# Refining a minibinder against ribosomal protein bL28

The target was bL28, a protein of the large subunit of the bacterial ribosome. Its site combined exposed strands with a helix bearing both hydrophobic and charged side chains.

Target sequence: MSRRCELTGKGPMTGNNVSHANNKTRRRFLPNLNDVTLQSETLGRGVKLRISAAALRSVDHRGGLDAFLAKAKDEDLSDAALKVKKEIAKAQAAA

The starting binder, 94 residues long, met this site with two helices and the loop between them.

Starting sequence: SFSSRRERIRALRREARRKLRRFRRELKRQLEQVPDNQEDAEEFKRILLRTQLRGFKRQMRRYIMRQGRRKYGLSEEDREDIVEEFNEKIDALQ

Folding the sequences together gives this model.
């Protein structure tokens, strides 16, 4: 999990098999991941996730974590993100 | 409660300020954890700041509107005034 984006499941080895043939080519498949706490208005708290800039751009574009998860297809989400989506849905149903 | 309207507003502001302080500290920690030598560090920090401020505004608004009504019995107008006050404080973190 720490080596993969916790929203999209993308990781350093995503795609075809990667070899040690070229460091430049290898770096193109290794996205930088940073620990962030994304705010959920539904849960009333932050959610800690390790994500890429691309994932963060997507969250920002869609208007935040809750909106991102609501619009995302389950098949496009990492296991961690799917758990959060389900938790949000459960909190909404309990309200 | 025997609290005046003014005292109830002050109490809600105090709670909201505590919540803002915690968010500010956590945001600073997240920004500091991005390595200086990461190729996309500046882009990541810029997007992180924007996303976090937008998300926290919504969370803070929900907090003030709910707590102001449920705990303090404040009018919608008073709660909206406090929301606007904190939106300005959150924007100032940029």
């Amino acid at each position: 999990m720490s080596r993969r984006c916790e929203l999209t499941g993308k990781g350093p080895m995503t795609g075809n098999n990667v070899s040690h043939a070229n460091n430049k080519t290898r770096r193109r498949f290794l996205p930088n991941l940073n620990d962030v706490t994304l705010q959920s208005e539904t849960l009333g708290r932050g959610v800690k996730l390790r994500i890429s800039a691309a994932a963060l751009r997507s969250v920002d574009h869609r208007g935040g974590l809750d909106a991102f998860l609501a619009k995302a297809k389950d098949e496009d989400l990492s296991d961690a993100a799917l758990k959060v989506k389900k938790e949000i849905a459960k909190a909404q149903a309990a309200a | 409660s025997f609290s005046s309207r003014r005292e109830r507003i002050r109490a809600l502001r105090r709670e909201a300020r505590r919540k803002l302080r915690r968010f500010r500290r956590e945001l600073k920690r997240q920004l500091e954890q991005v390595p200086d030598n990461q190729e996309d560090a500046e882009e990541f920090k810029r997007i992180l700041l924007r996303t976090q401020l937008r998300g926290f505004k919504r969370q803070m608004r929900r907090y003030i509107m709910r707590q102001g009504r449920r705990k303090y019995g404040l009018s919608e107008e008073d709660r909206e005034d406090i929301v606007e006050e904190f939106n300005e404080k959150i924007d100032a973190l940029q």

Every structure and binding outcome described here was computed, not measured. Each step mutated the template, meaning the best design so far. Target residues are labelled as such, and all others belong to the binder.

## Step 1

Phe44 to Lys replaced a ring resting on target Asn34, Val36, Ser52, Ala53 and Leu56, while Gln59 to Phe replaced a hydrogen-bond partner of target Gln39. Per the model, the pair probably impaired recognition, and it was dropped. Lys44 only grazed target Asn32, and Phe59 lay against target Gln39 without bonding. Uncovering the hydrophobic patch was a likely cost.

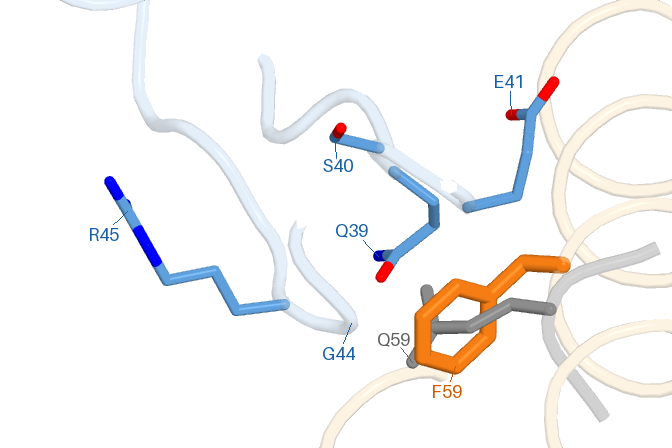
Gln59 to Phe near target Gln39, Ser40, Glu41 and Gly44, with the old side chain gray, the new one orange and target residues blue. Only one of the repeated predictions is pictured each time, with dashes for its possible hydrogen bonds; some don't hold up in repeat predictions, and the text doesn't count them.

## Step 2

Gln30 to Trp altered a residue hydrogen-bonded to the backbone of target Thr37, and Ile47 to Glu one touching target Leu56, Arg57 and Asp60. With both introduced, the predicted verdict for binding was severe impairment. Trp30 lost the backbone bond, and Glu47 lost contact with target Asp60, whose like charge may have repelled it.

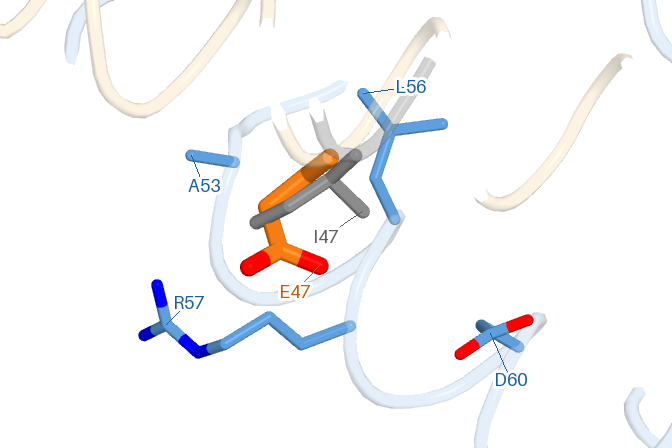
Ile47 to Glu beside target Leu56, Arg57 and Asp60.

## Step 3

Gln30 to His changed the same backbone partner, and Glu43 to Asp shortened a side chain salt-bridged to target Arg57. Carrying both, the design was predicted to bind more weakly than the template. His30 bonded to target Thr37, though no longer to its backbone, and Asp43 made no lasting contact. Either change could have mattered.

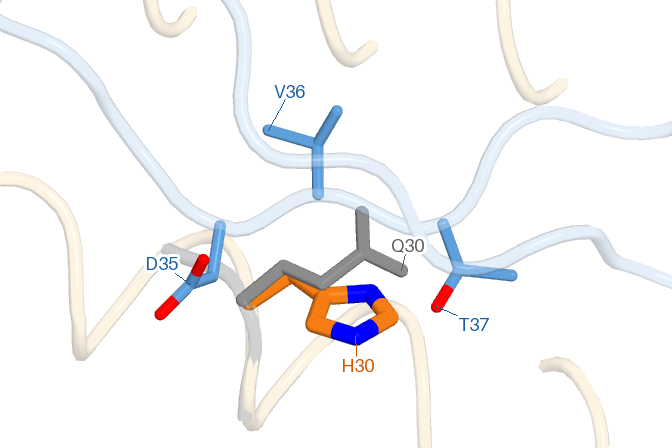
Gln30 to His beside target Asp35, Val36 and Thr37.

## Step 4

Ile47 to Leu reshaped the contact with target Leu56, Arg57 and Asp60, while Gln52 to Glu charged a residue bonded to the backbone of target Thr37. Once both were in the sequence, predicted affinity was higher, and this design became the template. Leu47 stayed on target Leu56 and Arg57. Glu52 touched target Leu38 and hydrogen-bonded to the backbone and side chain of target Gln39, suggesting that a carboxylate suited the donors on this strand.

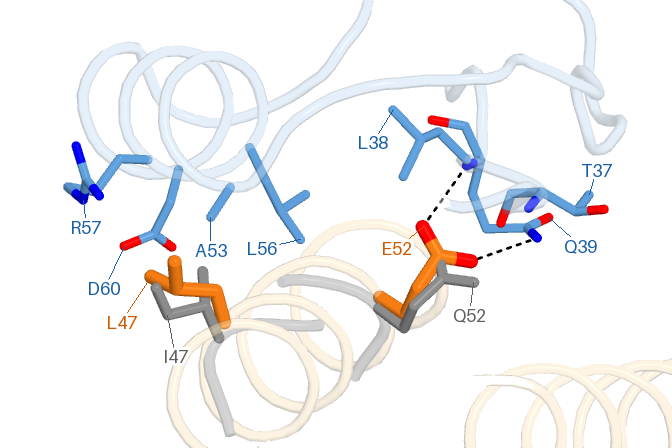
Ile47 to Leu and Gln52 to Glu with target Thr37, Leu38, Gln39, Leu56 and Arg57.

## Step 5

Leu47 to Lys placed a charge against target Leu56 and Arg57, and Gln59 to His replaced an amide bonded to target Gln39. After these mutations, the binder showed a large loss in predicted affinity. Lys47 kept the same neighbours, but neither His59 nor Glu52 bonded to the side chain of target Gln39. Those losses, or repulsion from target Arg57, may have been responsible.

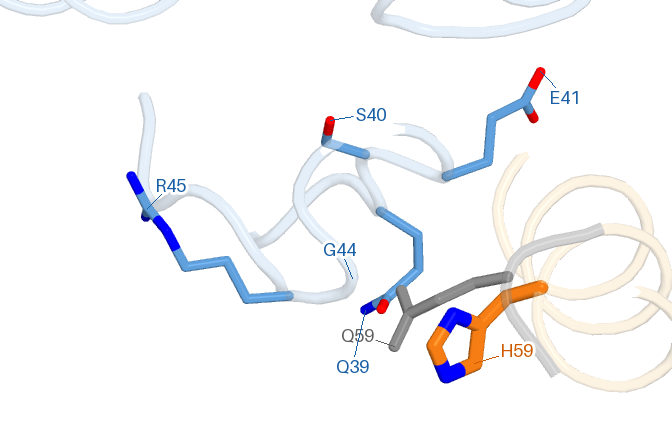
Gln59 to His near target Gln39, Glu41 and Gly44.

## Step 6

Thr51 to Lys lengthened a residue lying on target Leu56, and Gln59 to Thr shortened one reaching target Gln39 and Gly44. Per the model, recognition was probably greatly impaired. The binder could not be placed reliably, so no contacts were available to explain the result.

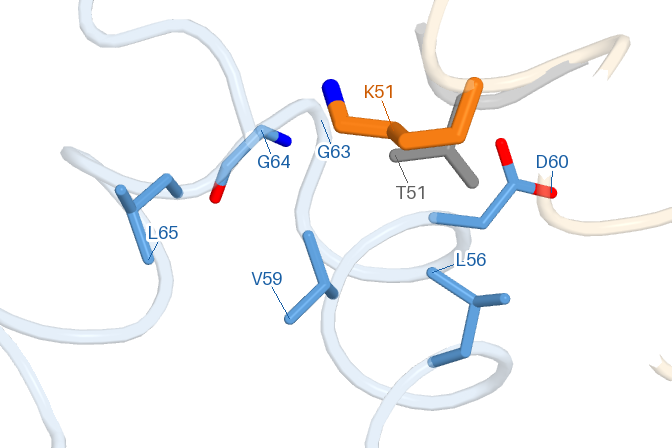
Thr51 to Lys near target Leu56, Val59 and Asp60.

## Step 7

Leu48 to Gln made a neighbour of target Val36 polar, and Glu52 to Lys reversed the charge facing target Leu38 and Gln39. With both introduced, the computed verdict was much weaker binding. Gln48 still touched target Val36, but Lys52 bonded to the backbone of target Thr37, which Gln30 released. Poorer hydrophobic burial and rearranged strand bonds were both plausible causes.

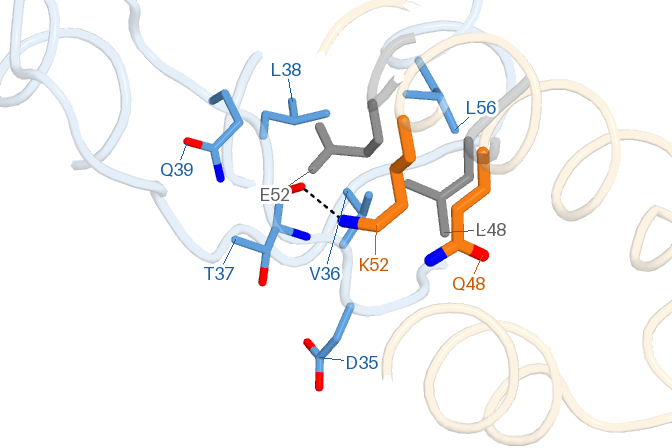
Leu48 to Gln and Glu52 to Lys with target Val36, Thr37, Leu38 and Gln39.

## Step 8

Gln33 to Ile and Phe56 to Gln changed residues that only brushed target Asp35 and Gln39, respectively. Carrying them, the design was a weaker predicted binder than the template. Neither new residue held a contact, and Glu52 lost its bond to the side chain of target Gln39. The ring may have helped position that glutamine.

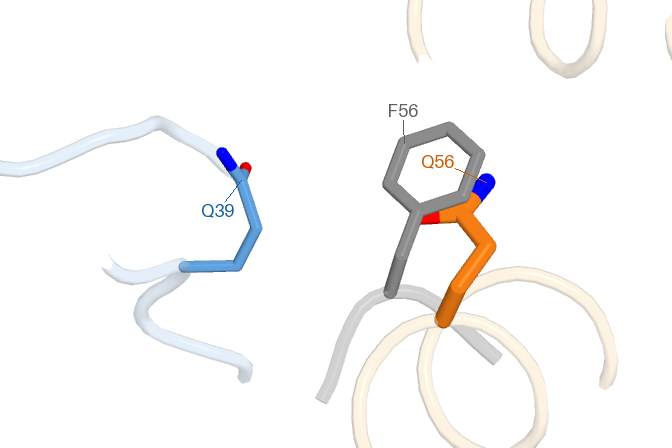
Phe56 to Gln beside target Gln39.

## Step 9

Gln33 to Glu altered the glancing contact with target Asp35, and Arg62 to His replaced a side chain lying against target Glu41. Once both were present, computed affinity was higher, giving a new template. Glu33 had no stable partner, but His62 bonded to the backbone of target Glu41, and Gln59 reached target Arg45. These gains perhaps outweighed the loss of the bond between Glu52 and the backbone of target Gln39.

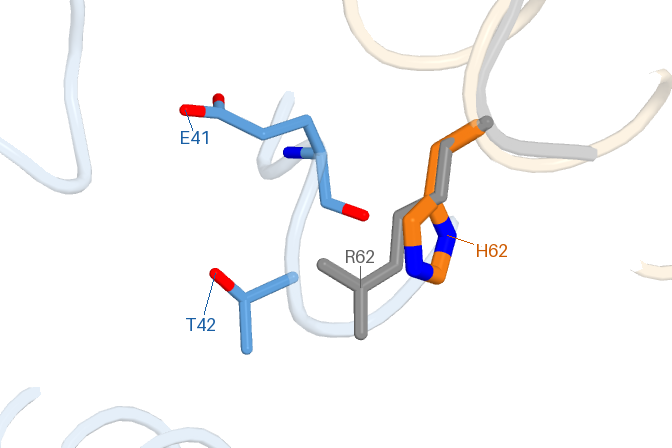
Arg62 to His beside target Glu41 and Thr42.

## Step 10

Gly55 to Ala added a methyl group at the fringe of target Gln39, and Phe56 to Gln removed a ring now packed against that residue. After these mutations, the binder showed a loss in modelled affinity. Ala55 made only faint contacts and Gln56 none that lasted. Phe23 left target Gln39, and Glu52 and Gln59 stopped bonding to it, suggesting that these interactions depended on one another.

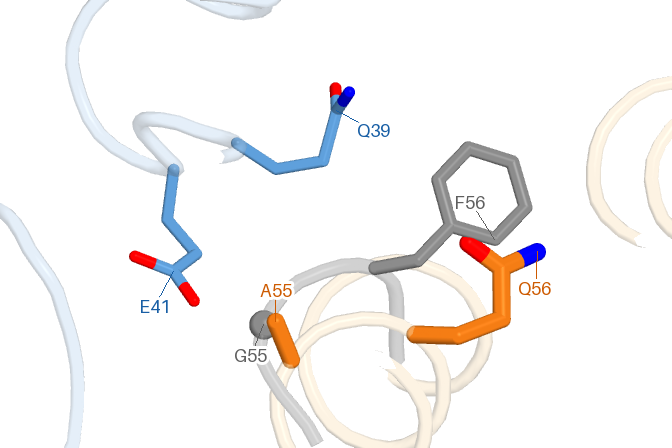
Gly55 to Ala and Phe56 to Gln near target Gln39 and Glu41.

## Step 11

Gln30 to Ile removed the amide bonded to the backbone of target Thr37, and Gln59 to Tyr replaced one contacting target Gln39, Glu41, Gly44 and Arg45. Per the model, recognition probably suffered badly. Ile30 touched only target Thr37 and Tyr59 only target Glu41. Neither formed a hydrogen bond, so bulk apparently could not substitute for the amides.

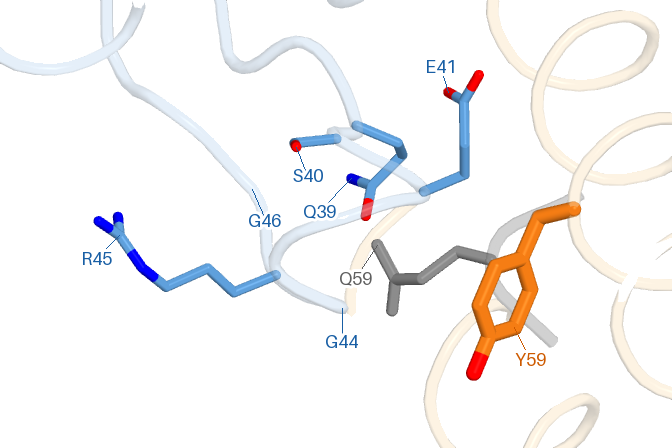
Gln59 to Tyr near target Gln39, Glu41, Gly44 and Arg45.

## Step 12

Phe23 to Ile removed a ring from target Gln39, and Glu39 to Lys reversed a loop charge that skimmed target Asn32. With both introduced, the predicted verdict for binding was marked impairment. Neither replacement held a contact, and Gln38 let go of target Asn32 and Asn34. Lost packing or a disturbed loop could have accounted for this.

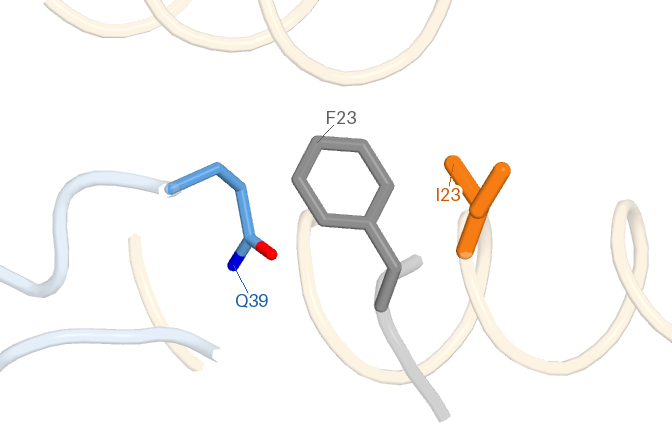
Phe23 to Ile beside target Gln39.

## Step 13

Phe44 to Gly deleted the side chain covering target Val36, Ala53 and Leu56. Arg58 to Leu removed a salt bridge to target Glu41 and a bond to the backbone of target Gly63. Carrying both, the design was expected to bind far more weakly than the template. No dependable binding geometry emerged, so an emptied hydrophobic patch and lost charge pairing were only possible explanations.

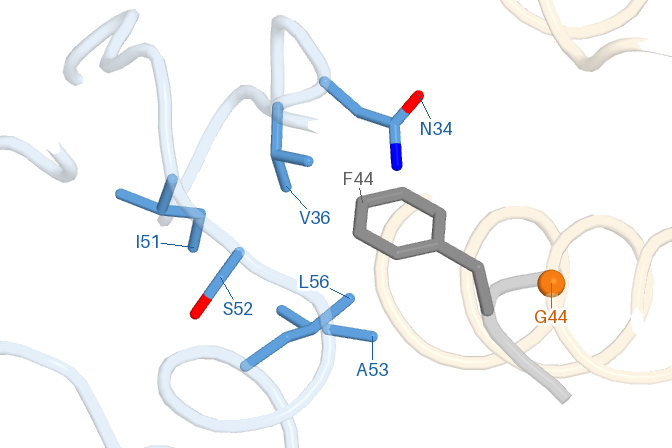
Phe44 to Gly near target Asn34, Val36, Ala53 and Leu56.

## Step 14

Phe56 to Leu shrank a residue packed against target Gln39, and His62 to Arg restored the original residue at a position bonded to the backbone of target Glu41. Once both were in place, predicted affinity was lower. Arg62 kept that bond, but the new leucine scarcely reached target Gln39, and Gln59 left target Arg45. Looser packing was a likely cause.

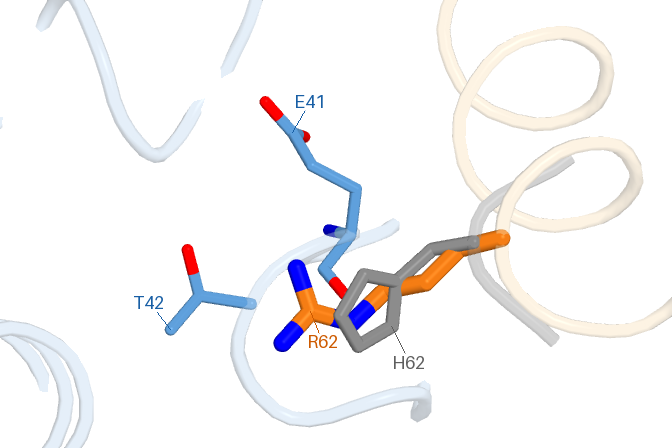
His62 to Arg beside target Glu41 and Thr42.

## Step 15

Leu47 to Trp enlarged the residue on target Leu56 and Arg57, and Arg58 to Ser shortened the partner of target Glu41 and Gly63. After these mutations, the binder showed a steep loss in computed affinity. Trp47 additionally reached target Asp60, while Ser58 merely touched target Glu41. The extra packing apparently did not repay the lost salt bridge and backbone bond, although tryptophan may itself have fitted poorly.

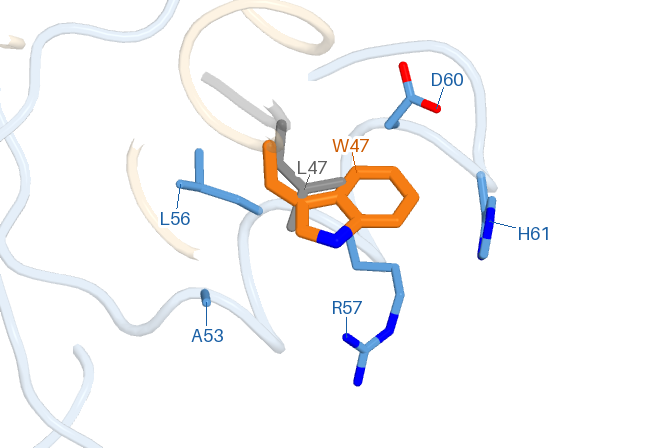
Leu47 to Trp near target Leu56, Arg57 and Asp60.

## Step 16

Glu26 to Ser changed a residue with no lasting contact in this template, and Glu43 to Asp shortened the salt-bridge partner of target Arg57. Per the model, the pair probably enhanced recognition, and it was kept. Ser26 grazed target Thr37, Asp43 lost the bridge, and Arg58 settled against target Gly63. These contacts did not clearly explain the gain. Because Asp43 also appeared in step 3, its partner mutation or the template presumably made the difference.

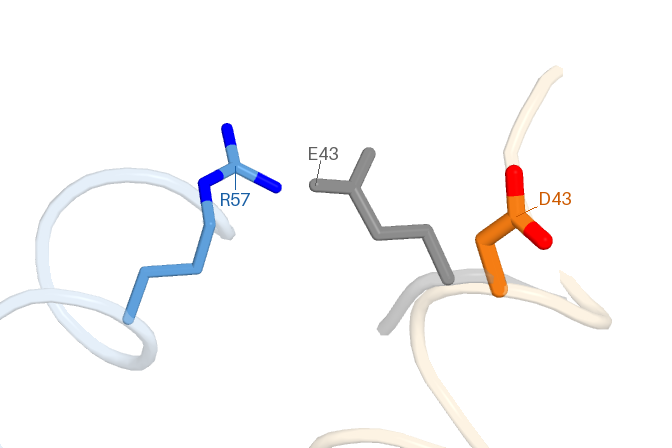
Glu43 to Asp beside target Arg57.

## The resulting design

The best design came from step 16 and was predicted to bind far better than the start. It carried Glu26 to Ser, Gln33 to Glu, Glu43 to Asp, Ile47 to Leu, Gln52 to Glu and Arg62 to His.

Final sequence: SFSSRRERIRALRREARRKLRRFRRSLKRQLEEVPDNQEDAEDFKRLLLRTELRGFKRQMRHYIMRQGRRKYGLSEEDREDIVEEFNEKIDALQ

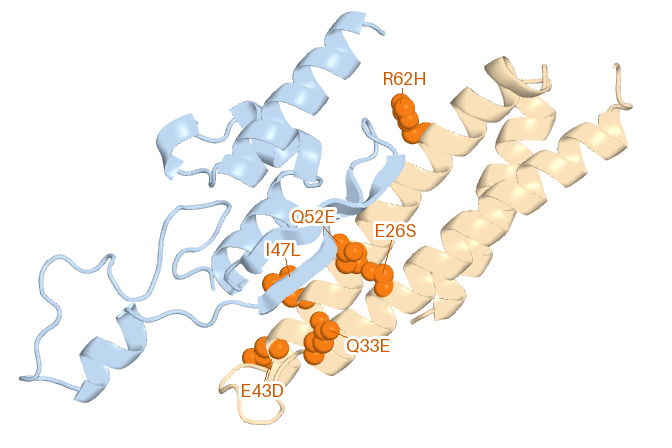
The final complex, with the target pale blue, the binder pale orange and side chains that differ from the start as orange spheres.

## What the target wants from a binder

Because mutations came in pairs, preferences at single positions remained inferences. Over target Val36, Ala53 and Leu56, the predictions favored a hydrophobic core of Phe44, Leu47 and Leu48, with the small Thr51 alongside. Arg50 and Arg54, which were never varied, paired with target Asp60.

Along the strands, they favored hydrogen-bonding side chains: Gln30 for the backbone of target Thr37, and Glu52 and Gln59 for target Gln39, flanked by the rings of Phe23 and Phe56. Arg58 and His62 bonded to the backbone at target Gly63 and Glu41, respectively, whereas the salt bridge to target Arg57 appeared dispensable.

The predictions disfavored designs that put charged or polar residues into the core, removed its aromatic anchor or the rings around target Gln39, reversed the charge of Glu52, or replaced Gln30, Arg58 or Gln59.